The target was cytidine deaminase from Saccharomycetales.

Target sequence: MPQLDLNNLQPPFSQDHRGLTDVEFETLKTKALEARNLSYSPYSNFKVGCSILLPDNTFIKGANVENASYGACICAERTTITHAVMLGHRSFKALAVSTELESIASPCGICRQVIREFADEKLTLPIFMFNKDGSKFVKMTLDDLLPLSFGPEQLQ

Starting nanobody, numbered sequentially along the chain: EVQLVESGGGLVQPGGSLTLSCAASGFTFSDASMAWYRQAPGKKRELVAYITSDGKKYYMKSVKGRFTISRDNAKNSVYLQMNSLRAEDTAVYYCAASLPYYVVEYWGQGTLVTVSS

Backbone model:
Amino acid sequence: MPQLDLNNLQPPFSQDHRGLTDVEFETLKTKALEARNLSYSPYSNFKVGCSILLPDNTFIKGANVENASYGACICAERTTITHAVMLGHRSFKALAVSTELESIASPCGICRQVIREFADEKLTLPIFMFNKDGSKFVKMTLDDLLPLSFGPEQLQ
Amino acid sequence: EVQLVESGGGLVQPGGSLTLSCAASGFTFSDASMAWYRQAPGKKRELVAYITSDGKKYYMKSVKGRFTISRDNAKNSVYLQMNSLRAEDTAVYYCAASLPYYVVEYWGQGTLVTVSS
Repeated sequence: MPQLDLNNLQPPFSQDHRGLTDVEFETLKTKALEARNLSYSPYSNFKVGCSILLPDNTFIKGANVENASYGACICAERTTITHAVMLGHRSFKALAVSTELESIASPCGICRQVIREFADEKLTLPIFMFNKDGSKFVKMTLDDLLPLSFGPEQLQ
Repeated sequence: EVQLVESGGGLVQPGGSLTLSCAASGFTFSDASMAWYRQAPGKKRELVAYITSDGKKYYMKSVKGRFTISRDNAKNSVYLQMNSLRAEDTAVYYCAASLPYYVVEYWGQGTLVTVSS
């Protein structure tokens, strides 16, 4: 993946908080970093954490769960979203991921589609991508990550 | 068993001060991040202040400069010093704990703060 120049970001890459309060943003960040401690990643030793700010203004976190059959691995975004759905949530205010890389990594294509299922009508859901210590990040909307995406309205 | 017990709520006049305390037990307190939330009648719960396990502090805009979150790991306690209180600060205040090794967040029962003349 090409490296971003965080000192010269161009659209659609940004660092605005998309309406989150400072405490909401810093909490979302910290919980994504902490969530890496939940990871089951014995094959790659690569921990990924995810956090979600829910519509009731509380947070949920999760991490990747690997499998010996690599096609059965579950990304941090998917474990976190499925947990939120089991708790009765069908929409999110913000999502963050953090990996063990010093640079920025983005959600994989499968995770982008899973996020799309629960994104707001205008697809403006902010997705924050943090490096290992959270000193570097980029924000994109879901629409930025998955333009002209297939979604639930197309099965009506 | 995890317990979080808030105290220090009460009735106070506008411009006054209160200190809320939250005593924690049943987990390794020094590993936890701690938060204060509040919920006014008929309103959504909101995150007021957050303190990481290593002591970094964050606040919502409307309380920044007036409220201070702090922790005492020796006493397994988190505090919210509330100064320059306003009528809009009236709410039930909840303590919450998050552990890095556990997905579930723990909550206290709440303590009522009423700011009224």

All structures and outcomes described here came from comparing computer predictions, and none was measured.

## Design 1: position 50

The first mutation changed tyrosine 50 to arginine in the binder's CDR2, where the ring had rested against the target's Thr27 and Thr30. Predicted binding was sharply reduced relative to the starting design. The binder could no longer be placed reliably, so the arginine's contacts were unknown. A flexible, charged chain was probably a poor substitute for a flat ring against this helix.

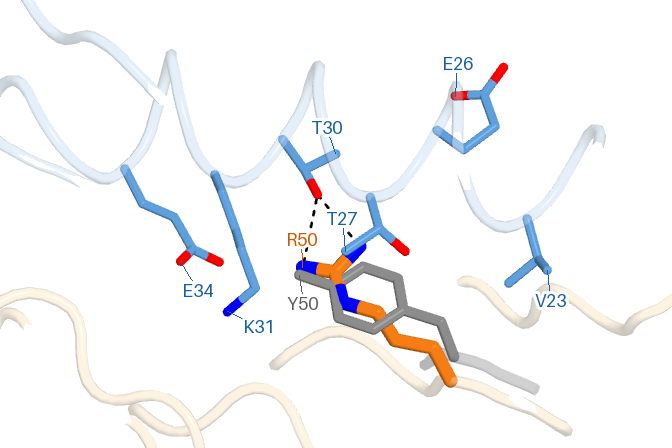
Tyrosine 50 (gray) to arginine (orange), with target residues in blue, including Thr27 and Thr30. Only one of the repeated predictions is pictured each time, with dashes for its possible hydrogen bonds; the description keeps to bonds found in a majority of the models.

## Design 2: position 58

Also in CDR2, tyrosine 58 to glutamate replaced a ring that lay against the target's Val23 and Glu26. The result was a large predicted loss, with no dependable model of the complex. Glutamate offered less surface to Val23 and may also have been repelled by Glu26.

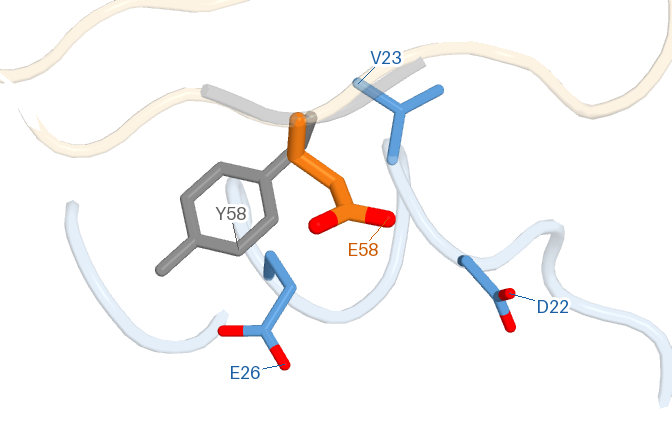
Tyrosine 58 to glutamate, with target residues Asp22, Val23 and Glu26.

## Design 3: position 58

Tyrosine 58 to leucine put an uncharged, aliphatic side chain in place of the same ring beside the target's Val23 and Glu26. It was predicted to be very harmful, and the binding arrangement again became uncertain. Charge alone therefore could not explain both losses, which suggested that the ring's flat shape mattered.

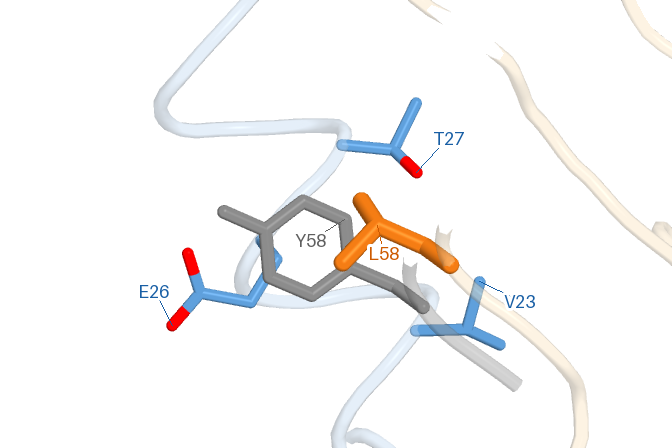
Tyrosine 58 to leucine, with target residues Val23, Glu26 and Thr27.

## Design 4: position 59

Changing tyrosine 59 to isoleucine altered a CDR2 residue that only grazed the target's Asp22 and Val23. The modelled interaction got weaker, and the starting design remained the incumbent. Isoleucine still brushed Val23, and contacts this marginal did not explain the loss.

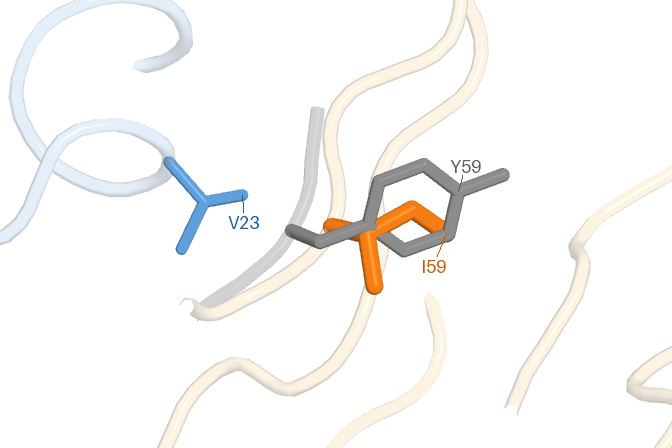
Tyrosine 59 to isoleucine, with the target's Val23.

## Design 5: position 105

In CDR3, glutamate 105 to aspartate shortened a side chain that formed a salt bridge with the target's Lys31. Predicted binding improved, and this design became the incumbent. Aspartate kept the bridge, while the binder's Val103 gained a backbone-to-backbone hydrogen bond with the target's Lys61, and binder Val104 settled against target Ile60. The shorter acid may have let the loop sit closer to that strand without giving up its charge pairing.

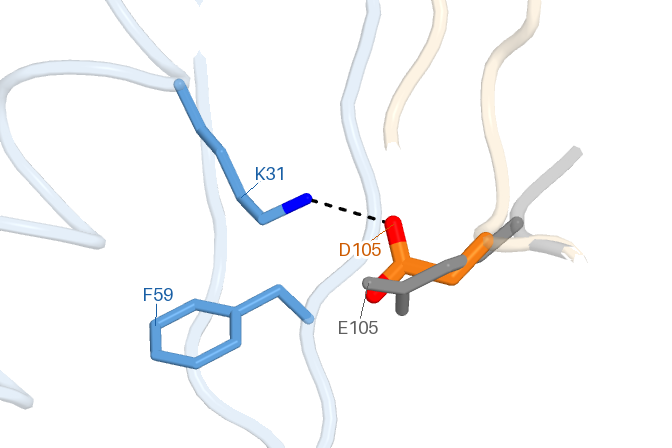
Glutamate 105 to aspartate, with target residues Lys31 and Phe59.

## Design 6: position 103

With Asp105 in place, the next mutation was valine 103 to proline in CDR3. The valine had touched the target's Leu38, Lys61 and His83, besides making its backbone bond to Lys61. A large predicted gain made this the new incumbent.

Proline retained the backbone bond and the contact with His83. Packing against Leu38 and Lys61 disappeared, as did a hydrogen bond from the backbone of the binder's Tyr102 to Lys61, so the contacts did not account for the gain. Because its ring restricts backbone rotation, proline may have held the loop in a shape suited to the target strand.

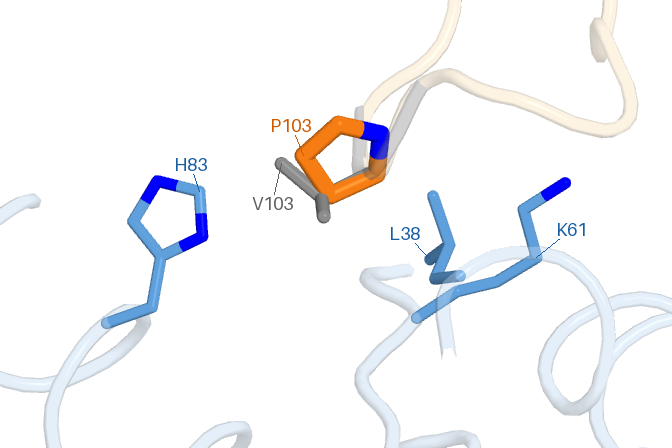
Valine 103 to proline, with target residues Leu38, Lys61 and His83.

## Design 7: position 50

Tyrosine 50 to phenylalanine removed the hydroxyl from the CDR2 ring lying on the target's Thr27 and Thr30. The mutation was expected to help, and it joined Asp105 and Pro103 in the incumbent. Phenylalanine covered both threonines, and the binder's framework residue Leu47 gained contact with the target's Glu24. The ring appeared to be the useful part, while the hydroxyl may have been costly to withdraw from water.

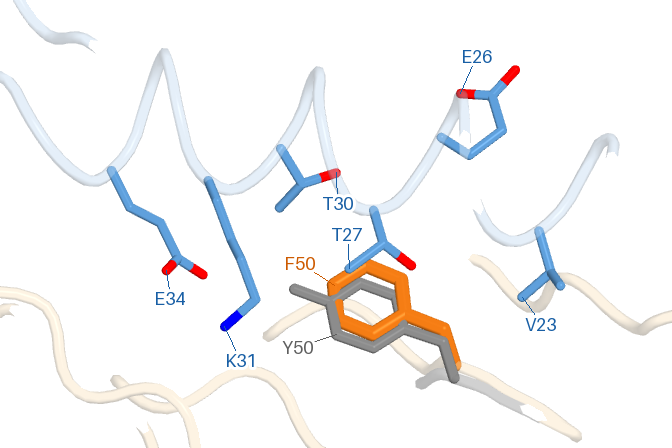
Tyrosine 50 to phenylalanine, with target residues including Thr27 and Thr30.

## Design 8: position 33

In CDR1, serine 33 to isoleucine replaced a small residue that was hydrogen-bonded to the target's Glu34. The modelled interaction became much weaker, so serine stayed. Isoleucine pressed against Thr30 and Glu34 of the target without the hydrogen bond. Binder Pro100 also reached Glu34, while binder Leu47 lost its contact with Glu24. The added packing probably could not repay the cost of covering a carboxylate and taking away its polar partner.

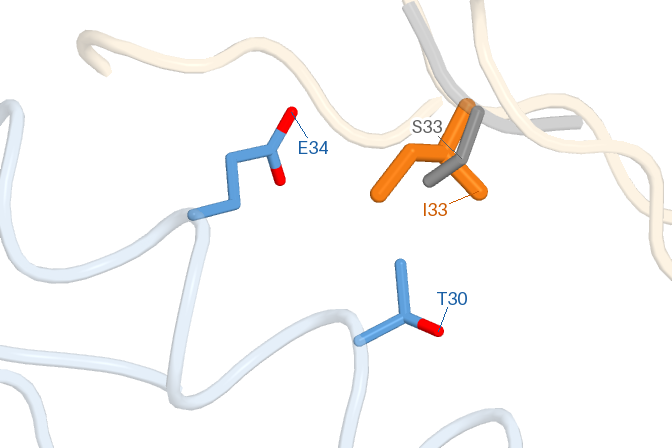
Serine 33 to isoleucine, with target residues Thr30 and Glu34.

## Design 9: position 100

Proline 100 to leucine changed a CDR3 residue that leaned on the target's Asn37. Predicted binding was essentially unchanged, and the incumbent stood. Leucine touched both Asn37 and Glu34, but extra hydrocarbon against these polar target residues apparently offered little.

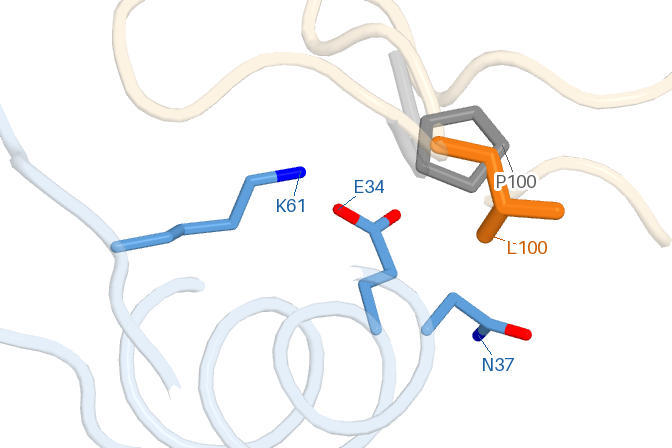
Proline 100 to leucine, with target residues Glu34 and Asn37.

## Design 10: position 58

Tyrosine 58 to histidine placed a smaller ring where CDR2 met the target's Val23 and Glu26. It was predicted to be harmless, though it brought no advantage and was not carried forward. Histidine preserved both contacts. Set beside the glutamate and leucine results, obtained on the starting design, this pointed to a preference for an aromatic side chain.

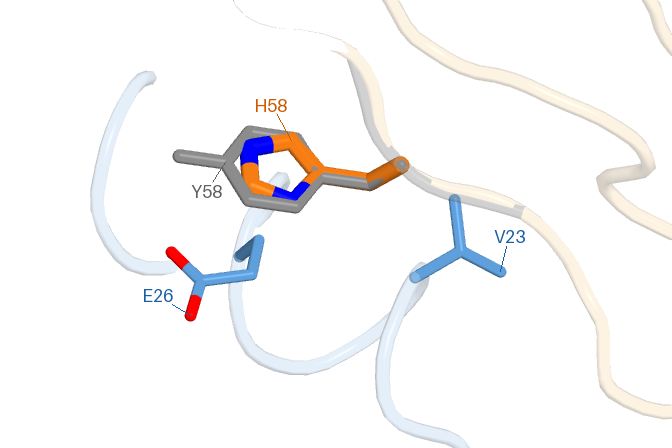
Tyrosine 58 to histidine, with target residues Val23 and Glu26.

## Design 11: position 98

Serine 98 to aspartate added a charge to CDR3, where serine had hydrogen-bonded to the target's Lys31, Glu34 and Lys61. There was no clear predicted gain or loss, and serine was retained. Aspartate lay against Lys31 and formed salt bridges with both lysines, but it also sat near the negative Glu34. Attraction and repulsion may have roughly cancelled.

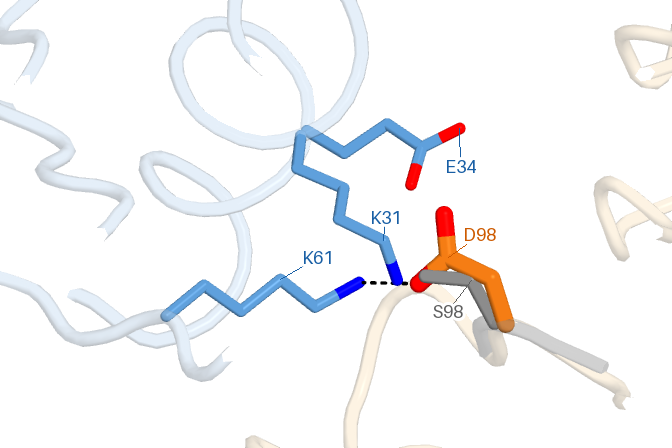
Serine 98 to aspartate, with target residues Lys31, Glu34 and Lys61.

## Design 12: position 58

Tyrosine 58 to tryptophan enlarged the CDR2 ring resting on the target's Val23 and Glu26. The modelled interaction stayed about as strong, leaving the incumbent in place. Tryptophan met the same residues, consistent with a patch that accepted rings of different sizes but had little use for extra area.

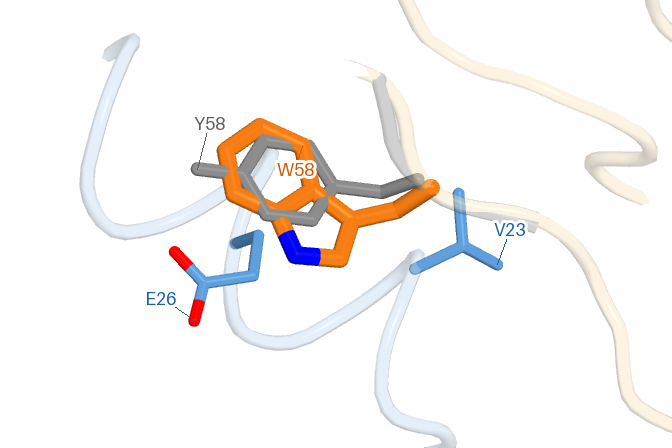
Tyrosine 58 to tryptophan, with target residues Val23 and Glu26.

## Design 13: position 99

Leucine 99 to threonine altered a CDR3 residue whose backbone was hydrogen-bonded to the target's Lys61. The mutation was expected neither to help nor to hurt, and was set aside. Threonine made the same bond, and since this involved the binder's main chain, the side chain probably mattered little.

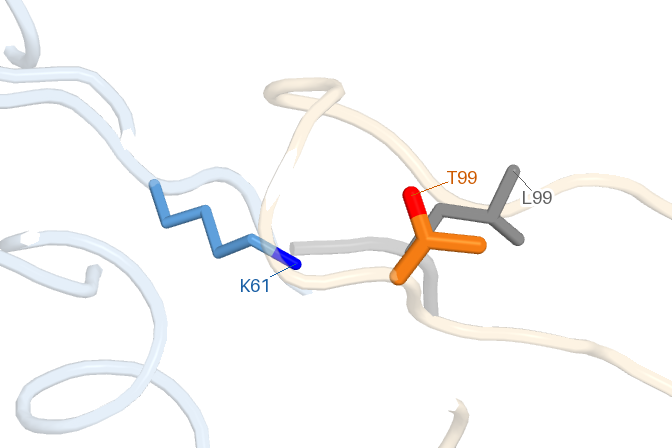
Leucine 99 to threonine, with the target's Lys61.

## Design 14: position 104

Valine 104 to isoleucine lengthened the CDR3 side chain that touched the target's Ile60. Predicted binding remained about level, and the incumbent kept its valine. Isoleucine had the same partner, so either branched hydrophobic residue seemed sufficient.

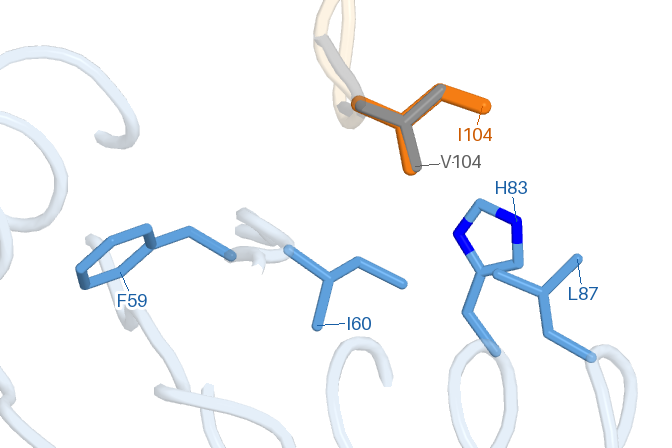
Valine 104 to isoleucine, with target residues Phe59, Ile60, His83 and Leu87.

## Design 15: position 103

Proline 103 to lysine replaced the CDR3 residue that contacted the target's His83 and shared a backbone hydrogen bond with its Lys61. This was predicted to be harmful, and proline remained. Lysine kept both interactions, so lost contacts were not the evident cause. Greater loop flexibility was a plausible reason, perhaps compounded by a positive charge near Lys61.

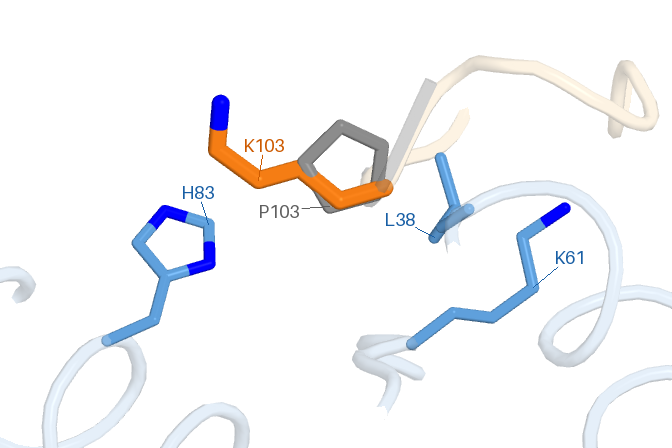
Proline 103 to lysine, with target residues Leu38, Lys61 and His83.

## Design 16: position 98

Serine 98 to tyrosine introduced a ring at the CDR3 site that hydrogen-bonded to the target's Lys31, Glu34 and Lys61. Predicted binding was reduced, and the mutation was dropped.

Tyrosine traded those bonds for packing against the target's Thr27 and Lys31. The binder's Pro103 lost both its backbone bond to Lys61 and its contact with His83, and its Pro100 shifted from Asn37 to Glu34. Elsewhere, binder Tyr37 gained a hydrogen bond to the backbone of target Asn57, and binder Phe50 reached target Glu26. The bulky ring probably pushed CDR3 out of position, at a cost these additions did not cover.

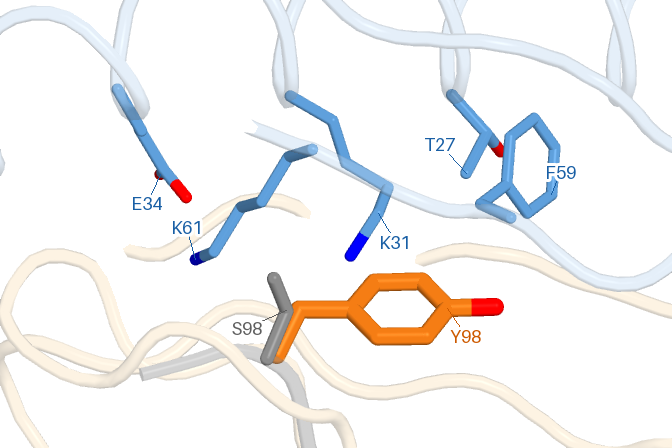
Serine 98 to tyrosine, with target residues including Thr27, Lys31, Glu34 and Lys61.

## The resulting design

Design 7 was the best overall, with a large predicted gain over the start. It combined glutamate 105 to aspartate, valine 103 to proline and tyrosine 50 to phenylalanine.

Final sequence: EVQLVESGGGLVQPGGSLTLSCAASGFTFSDASMAWYRQAPGKKRELVAFITSDGKKYYMKSVKGRFTISRDNAKNSVYLQMNSLRAEDTAVYYCAASLPYYPVDYWGQGTLVTVSS

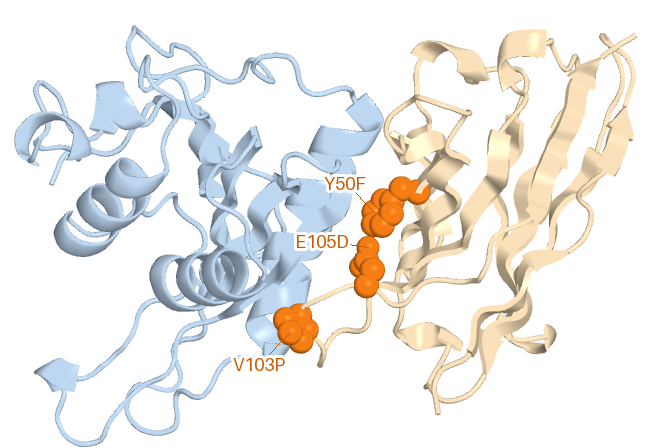
The final complex, with the target pale blue, the binder pale orange and side chains that differ from the start as orange spheres.

## What the predictions favored

Against the target's helical surface from Val23 to Thr30, the predictions favored aromatic rings in CDR2: phenylalanine at position 50, and tyrosine, histidine or tryptophan at 58. Around the target's charged Lys31, Glu34 and Lys61, they favored short polar side chains on the binder: serine at 33, serine or aspartate at 98, and aspartate at 105.

Along the target strand bearing Ile60 and Lys61, the preferred CDR3 had proline at 103, hydrogen-bonded through its backbone, and valine or isoleucine at 104. Binder positions 99 and 100 each tolerated the one substitution tried. The binder's Tyr101 and framework residues Lys44, Arg45, Leu47 and Trp107 also met the target, but were never varied.

The choices to avoid in the binder, according to the predictions, were arginine at 50, glutamate or leucine at 58, isoleucine at 59, lysine in place of Pro103, and bulky replacements for the hydrogen-bonding serines at 33 and 98.